# A nanobody against a Zetaproteobacteria cytochrome c domain

The starting design was a nanobody (VHH) modelled against a cytochrome c domain-containing protein from Zetaproteobacteria. All structures and binding effects described here were computed predictions, not measurements.

Target sequence: MKKMMQLGLVISTVLMGATVTYANDAAEGIDAAKLFKKKCAMCHAIDKNKTGPAVKGMNSDSEALRSAITNGQNRMPKFGEKFSAEEIDALVLYIQAQK

Starting design: QVQLVESGGGLVQAGGSLRLSCAASGFTFGLGLMRWYRQAPGKEREWVAAIELLGRSTYYADSVKGRFTISRDNAKNTVYLQMNSLKPEDTAVYYCNVLLLMGGGTAENYWGQGTQVTVSA

Predicted complex (target, then binder):
């Protein structure tokens, strides 16, 4: 409700994927499947190795996944400055859900 | 539907302790990130602690590190926040939150209604 109180430019004071502001931050979704398809699937398939390992073969430990996405690993580029922390958490959950 | 219900708040003197509970329903306790936030009157909501529902990693804001402990009981679908050495500046409404991956691959936040913690000098 309080997000609706600012008629100005509160529509996206938060990050990508936001549709409303303060109260609806709690209802905001990150389409992790789409994000994975756009940014990760070039190198990673769910069930087959490609340039990178298959998702089902990845280490499912959250800290390992978060670190690899944030900091990069071998030929995988880092995404820590390209994705928000919430987007990285969403991708970690997405990867874990594929196993 | 996902529901989070906080309990255990109250009035306590500085130096005291409280244990908050967040009872969860409407999803399977296994894959997600549960968090505690707090909001004092007139201030922005701030993150306090987090626990991964798969694995055992916990994370804390600097202002509560060493005094607060987040934990979980999977059999009860409940996350706890043990708050020790409470200070007046810990006075706030405490909110439970969970980040879950929904069908279709969207990650969503869900919030409880909050429980009041008041720490008197």
């Amino acid at each position: 409700m309080k997000k609706m109180m600012q008629l100005g430019l509160v529509i996206s004071t938060v990050l990508m994927g936001a549709t409303v502001t303060y109260a609806n931050d709690a209802a905001e979704g990150i389409d992790a499947a789409k994000l994975f398809k756009k940014k990760c699937a070039m190198c990673h398939a769910i069930d087959k190795n490609k340039t990178g390992p298959a998702v089902k073969g990845m280490n499912s430990d959250s800290e390992a996944l978060r670190s690899a996405i944030t900091n990069g690993q071998n030929r995988m580029p880092k995404f820590g400055e390209k994705f928000s922390a919430e987007e990285i958490d969403a991708l970690v959950l997405y990867i874990q859900a594929q196993k | 539907q996902v529901q989070l219900v906080e309990s255990g708040g109250g009035l306590v003197q500085a130096g005291g302790s409280l244990r908050l509970s967040c009872a969860a329903s409407g999803f399977t306790f296994g894959l997600g990130l549960m968090r505690w936030y707090r909001q004092a009157p007139g201030k922005e909501r701030e993150w306090v602690a987090a626990i991964e529902l798969l694995g055992r990693s916990t994370y804390y804001a600097d202002s509560v590190k060493g005094r607060f402990t987040i934990s979980r009981d999977n059999a009860k679908n409940t996350v706890y926040l043990q708050m020790n050495s409470l200070k007046p500046e810990d006075t706030a409404v405490y909110y439970c939150n969970v980040l879950l991956l929904m069908g279709g691959g969207t990650a969503e936040n869900y919030w409880g209604q909050g429980t009041q913690v008041t720490v008197s000098a």

Residues are numbered sequentially along each chain, without an antibody numbering scheme.

The binder sat across the target helix that runs from Glu86 to Ala97. Its Leu31 and Leu33 in CDR1 and Leu99 and Leu101 in CDR3 packed along that helix, while its Arg35 formed a salt bridge with target Glu86. Further along CDR3, binder Gly105 and Ala107 made backbone hydrogen bonds to target Ile30, Ala32 and Ala33. In CDR2, binder Glu52 and Tyr59 reached a second target helix carrying Ser62 and Arg66.

Each trial was made from, and compared with, the best design so far, called the parent.

## CDR3 on the main helix

Carrying L99F and L101M in trial 1, the binder was predicted to attach more firmly. Binder Leu99 had packed on target Glu86, Asp89 and Leu93, and Phe99 added Ala90. Met101 lay against target Leu93 and Tyr94, as the leucine had. The pose shifted, and binder Asn109 and Trp111 lost their packing on target Ala26. A broad ring may cover the helix better near the small alanine, although neither change was tested alone. This design became the parent.

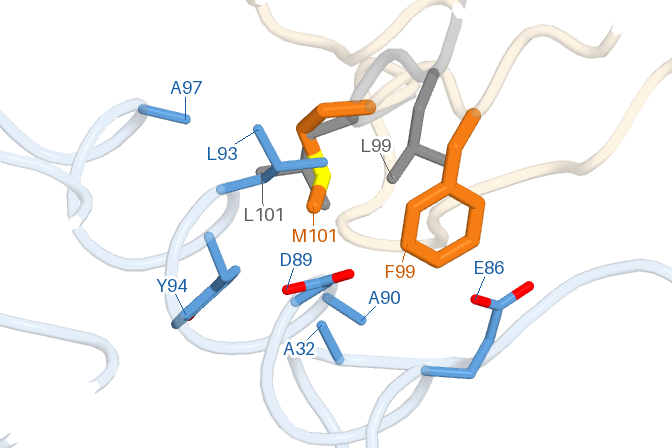
L99F and L101M near target Ala90, Leu93 and Tyr94, with old side chains in gray, new ones in orange and target residues in blue. In every panel, a dashed line is a polar contact in that particular model; the discussion ignores those that don't recur across predictions.

In trial 2, the predicted effect of F99Y on binding was a reduction. Binder Tyr99 hydrogen-bonded to the backbone of target Glu86 and still packed on Glu86, Asp89 and Ala90, but the pose moved and it lost Leu93. The new polar bond apparently did not repay the lost hydrophobic contact, and Phe99 stayed.

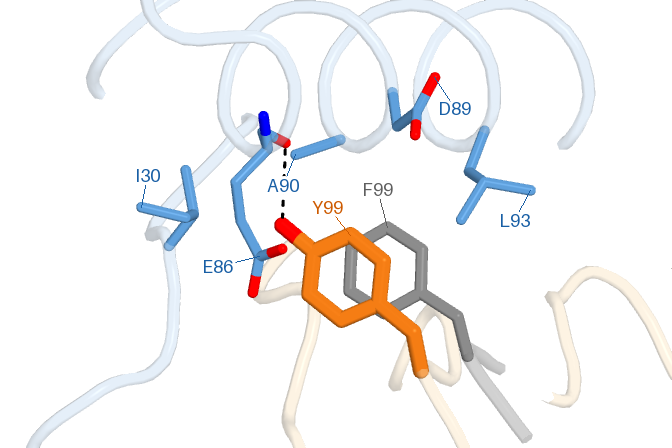
F99Y beside target Glu86, Asp89, Ala90 and Leu93.

## CDR1 and the neighboring loops

L33F with R35W, in trial 3, strongly disfavored predicted binding. In the parent, binder Leu33 packed on target Asp89, and Arg35 formed salt bridges with both Glu86 and Asp89. The variant could not be placed reliably, so its contacts were unknown. Bulky neutral rings would plausibly suit this acidic patch poorly. The parent was kept.

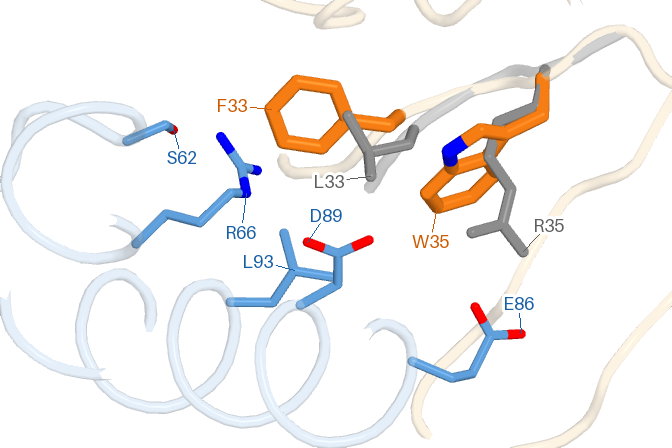
R35W and L33F laid onto the parent's pose, near target Glu86, Asp89 and Leu93.

With L33A and M101F in trial 4, predicted binding was severely compromised, and no dependable pose emerged. Alanine would shorten the binder side chain that rested on target Asp89, while phenylalanine would put a rigid ring where flexible Met101 met target Leu93 and Tyr94. Either could have been responsible, and both were dropped.

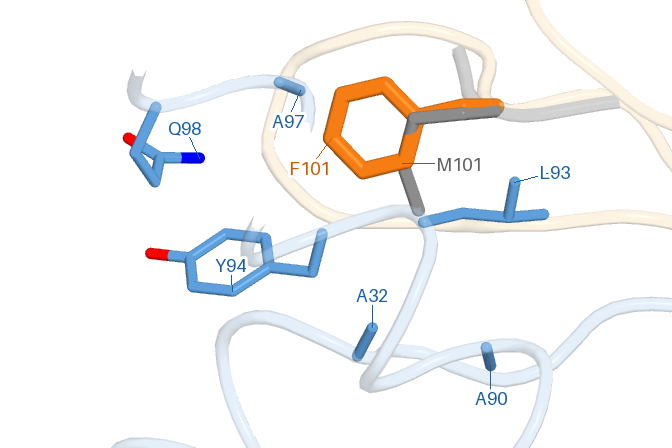
M101F laid onto the parent's pose, near target Leu93, Tyr94 and Ala97.

Carrying G32F, G104P and G105V in trial 5, the binder was expected to attach far less firmly. Binder Gly32 had only grazed target Leu93, and Gly104 had grazed Ala33, but Gly105 made backbone hydrogen bonds with target Ala32 and Ala33. Glycine permits backbone angles that other residues resist, so these replacements may have distorted the loops. The model found no convincing placement, and the glycines stayed.

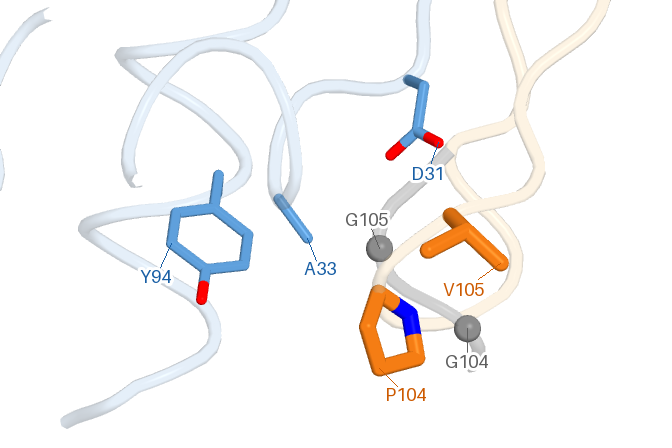
G105V and G104P laid onto the parent's pose, near target Asp31, Ala33 and Tyr94.

The computed effect of G32D, Y59A and N109L in trial 6 was a large reduction, again without a trustworthy pose. Binder Asn109 had hydrogen-bonded to target Glu86 and the backbone of Glu28, and a leucine side chain cannot make such bonds. Ala59 removed the ring that packed on target Glu63, and Asp32 put a charge near target Leu93. The causes could not be separated, and none of the changes was kept.

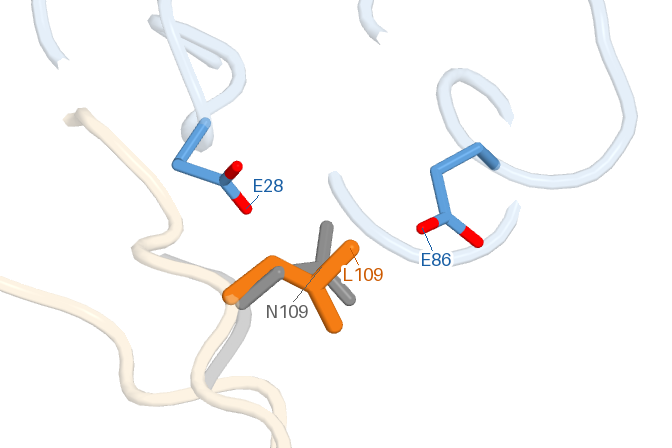
N109L laid onto the parent's pose, near target Glu28 and Glu86.

R35Y with A107Y, in trial 7, heavily disfavored predicted binding and left the pose uncertain. Tyr35 removed the binder's positive charge beside target Glu86 and Asp89. Binder Ala107 had packed on target Ala90 while bonding to the backbone of Ile30, a close approach that might leave little room for tyrosine. The parent stood.

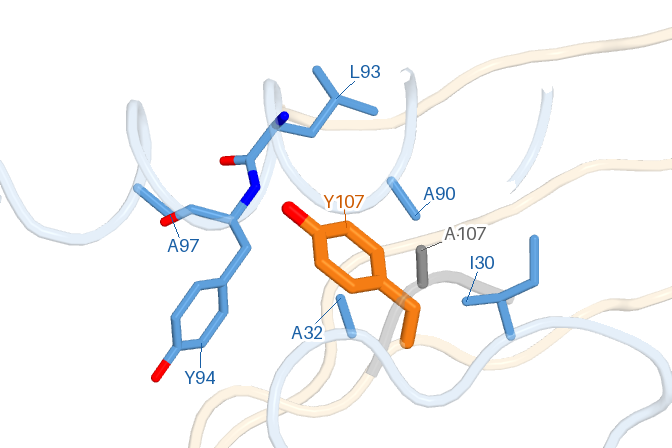
A107Y among target Ile30, Ala32, Ala90 and Leu93.

With L33V, R35S and A107G in trial 8, modelled binding was badly compromised and no reliable complex was found. These smaller binder residues offered less surface to target Asp89 and Ala90 and gave up the Arg35 salt bridges. Large and small replacements of Arg35 had now both accompanied steep losses, which suggested that its charge mattered, though it was never changed alone. The variant was set aside.

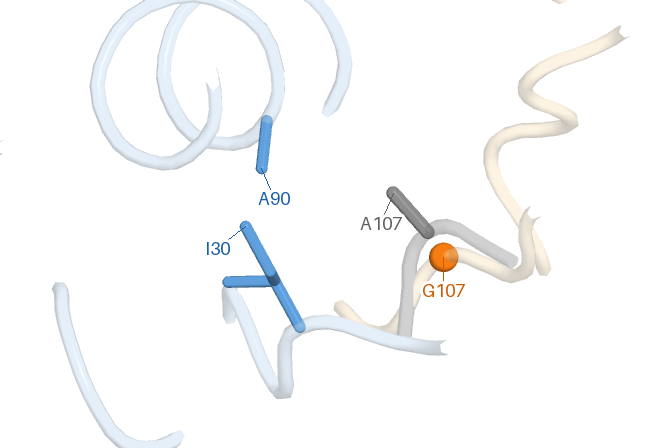
A107G laid onto the parent's pose, near target Ile30 and Ala90.

## The CDR3 flanks and CDR2

Carrying M101L, M102Q and E108R in trial 9, the binder was predicted to attach about as firmly as the parent. Binder Leu101 kept target Leu93 but lost Tyr94. Position 102 had no consistent contact as either residue, and Arg108 merely brushed target Gly29, where Glu108 had brushed Glu28 and Gly29. The pose shifted, and binder Thr106 stopped packing on target Asp31. These positions seemed fairly tolerant, unless opposing effects cancelled. The parent was retained.

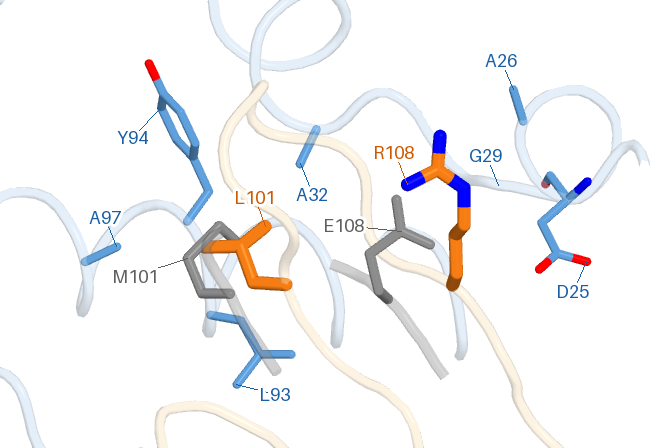
M101L and E108R with target Ala26, Gly29, Leu93 and Tyr94.

In trial 10, the predicted effect of G32Y, Y59L and G104S was a steep reduction. The variant replaced the binder glycines near target Leu93 and Ala33, along with the tyrosine lying on target Glu63. It could not be positioned with confidence, so no new contacts were available to explain the loss. It was not carried forward.

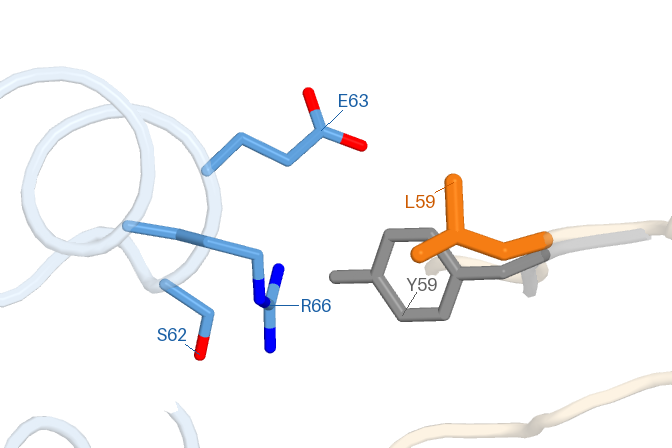
Y59L laid onto the parent's pose, near target Ser62, Glu63 and Arg66.

Y59R alone, in trial 11, favored predicted binding. Binder Tyr59 had packed on target Glu63, whereas Arg59 formed a salt bridge with Asp89 and packed against Arg66. The salt bridge apparently outweighed the closeness of the like-charged arginines. The pose also shifted, and binder Phe99 gained packing on target Ile30. This design became the parent.

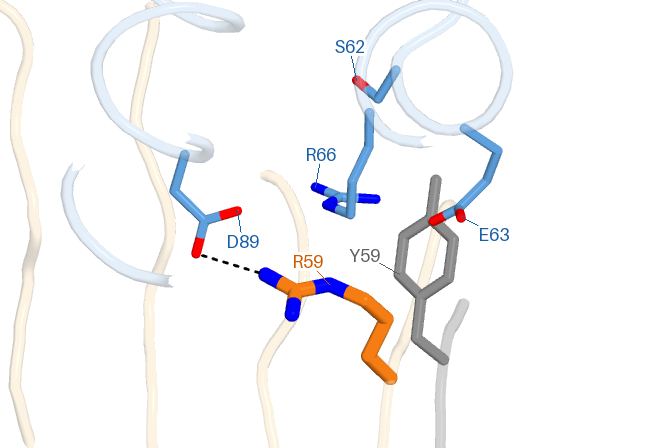
Y59R among target Ser62, Glu63, Arg66 and Asp89.

## The rim and center of the site

With L31D, T106P and Y110F in trial 12, predicted binding was seriously compromised. Binder Leu31 had packed on target Gln96 and Ala97, but Asp31 only skimmed Leu93. Binder Pro106 kept target Gly29 and Ile30 and lost Asp31, while position 110 had no lasting contact before or after.

In the shifted pose, binder Gly105 lost its backbone bonds to target Ala32 and Ala33, possibly because the adjacent proline constrained the loop, and Phe99 left target Ile30. Binder Glu52 gained packing on target Ser62 and a salt bridge with Arg66, evidently too little to compensate. The parent was kept.

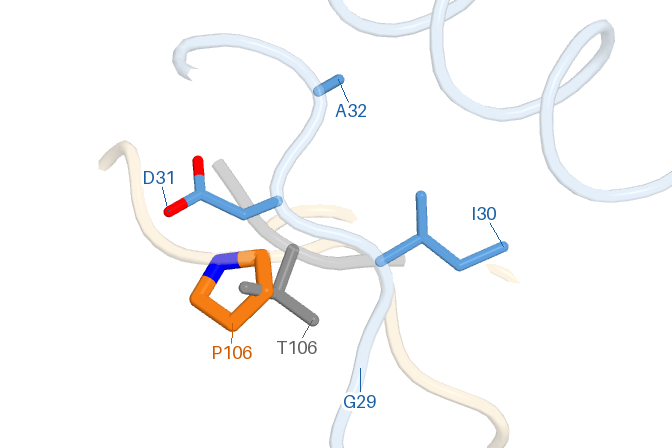
T106P beside target Gly29, Ile30, Asp31 and Ala32.

Carrying G32L, F99S and G104F in trial 13, the binder was expected to attach much less firmly. Binder Phe99 had covered target Ile30, Glu86, Asp89, Ala90 and Leu93, whereas Ser99 scarcely reached Leu93. Leu32 and Phe104 made only glancing contacts despite their size. As the pose moved, binder Arg35 and Asn109 lost their bonds to target Glu86, although Tyr37 gained one and Tyr110 packed on target Ala27. Losing the central ring was a likely contributor, and the changes were discarded.

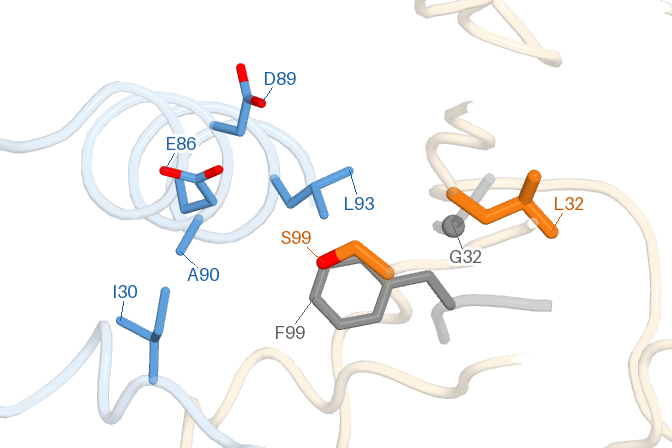
F99S and G32L near target Ile30, Glu86, Asp89, Ala90 and Leu93.

The computed effect of L31V in trial 14 was roughly neutral. Binder Val31 kept the packing on target Gln96 and Ala97 and added Leu93 in a shifted pose. Either aliphatic side chain seemed adequate at this end of the helix, and Leu31 remained.

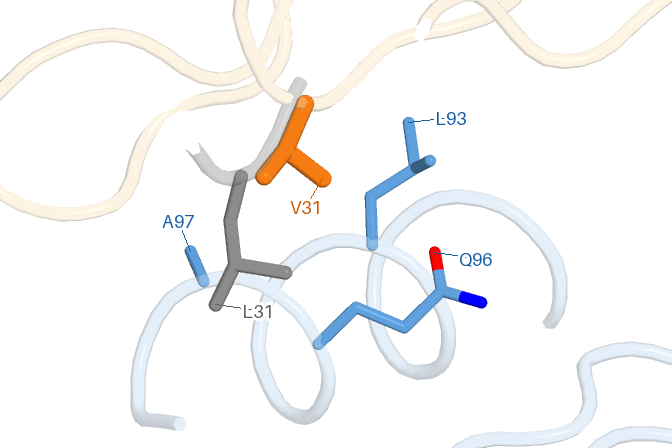
L31V against target Leu93, Gln96 and Ala97.

S57N, A107V and E108R together, in trial 15, favored predicted binding. Binder Ser57 had hydrogen-bonded to target Glu63, and Asn57 bonded to Ser62 instead. Val107 preserved the backbone bond to target Ile30 and offered more nonpolar surface to Ala90. Arg108 lightly touched target Ala26, Glu28 and Gly29, where a positive charge may suit the acidic surroundings, though it had also appeared in the neutral trial 9.

The pose shifted, with binder Met101 gaining target Ala97, Phe99 losing Ile30, and Thr106 losing Gly29 and Ile30. No single change could be credited, and all three passed into the new parent.

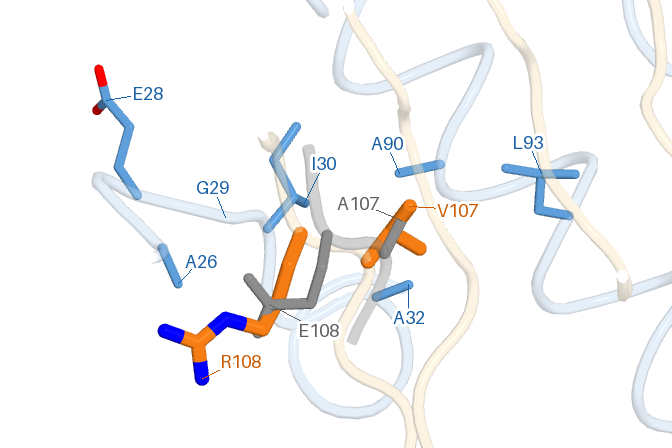
A107V and E108R near target Glu28, Gly29, Ile30 and Ala90.

With G32S and G104T in trial 16, predicted binding was compromised. Like the glycines, binder Ser32 and Thr104 just grazed target Leu93 and Ala33, respectively. Binder Thr106 regained target Gly29, while Met101 lost Ala97. These small differences did not clearly explain the result, which may have reflected a backbone preference for glycine. The parent was unchanged.

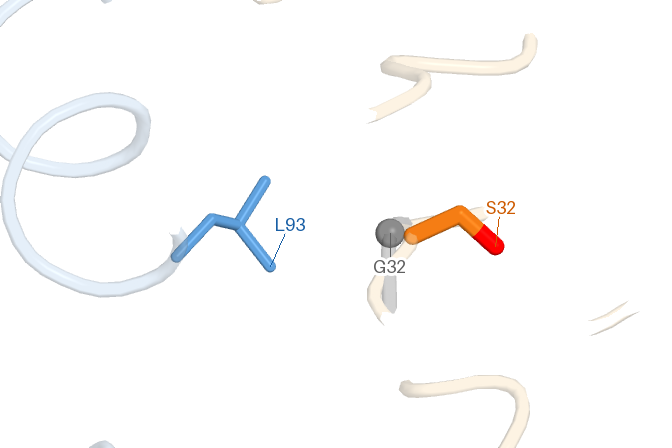
G32S beside target Leu93.

Carrying F99M in trial 17, the binder was predicted to attach less firmly. Binder Met99 packed on the same target residues as Phe99: Glu86, Asp89, Ala90 and Leu93. Elsewhere, binder Asn57 gained a hydrogen bond to target Asp61, and Asn109 lost its backbone bond to target Glu28. A flat, rigid ring probably filled this site better than a flexible chain, and Phe99 was retained.

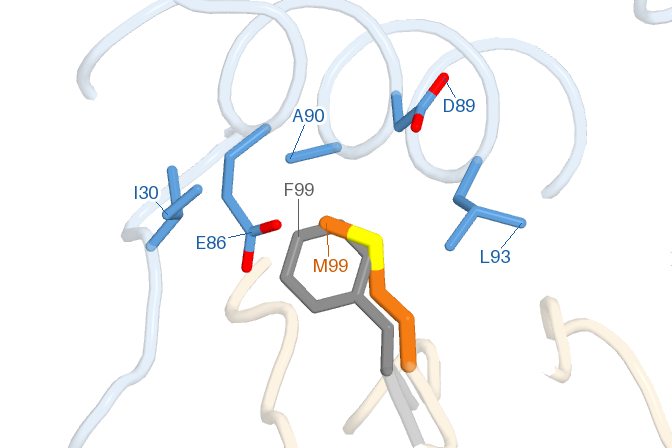
F99M near target Glu86, Asp89, Ala90 and Leu93.

## What the target wants from a binder

The best design came from trial 15 and carried S57N, Y59R, L99F, L101M, A107V and E108R. Its interface was modelled with confidence, and its predicted binding was far better than that of the starting design.

Final design: QVQLVESGGGLVQAGGSLRLSCAASGFTFGLGLMRWYRQAPGKEREWVAAIELLGRNTRYADSVKGRFTISRDNAKNTVYLQMNSLKPEDTAVYYCNVFLMMGGGTVRNYWGQGTQVTVSA

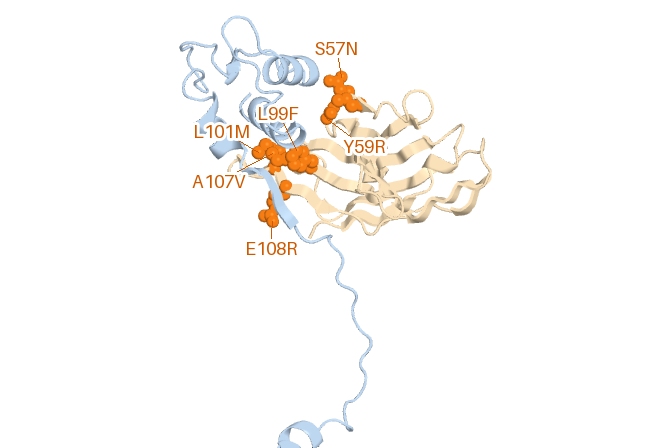
The final complex, with the target in pale blue, the binder in pale orange and side chains that differ from the start as orange spheres.

The predictions favored nonpolar cover along the target helix, centered on Ala90 and Leu93. Phenylalanine at binder position 99 outperformed both tyrosine and methionine in single changes. Around it, the better designs had leucine or valine at 31, leucine at 33, methionine or leucine at 101, and alanine or valine at 107.

They also favored positive charge facing the helix's acidic end, with binder Arg35 on target Glu86 and Arg59 on Asp89. The evidence was direct for Arg59 and circumstantial for Arg35. Polar binder residues completed the site, with Glu52 and Asn57 bonding to target Ser62, and Asn109 to Glu86. The CDR3 backbone at 105, 107 and 109 paired with the target stretch from Glu28 to Ala33.

The predictions argued against removing Arg35, replacing Leu33 or the glycines at 32, 104 and 105, and introducing aspartate at 31 or proline at 106. These changes were only tried in combinations, so the caution is firmer for those combinations than for any one residue.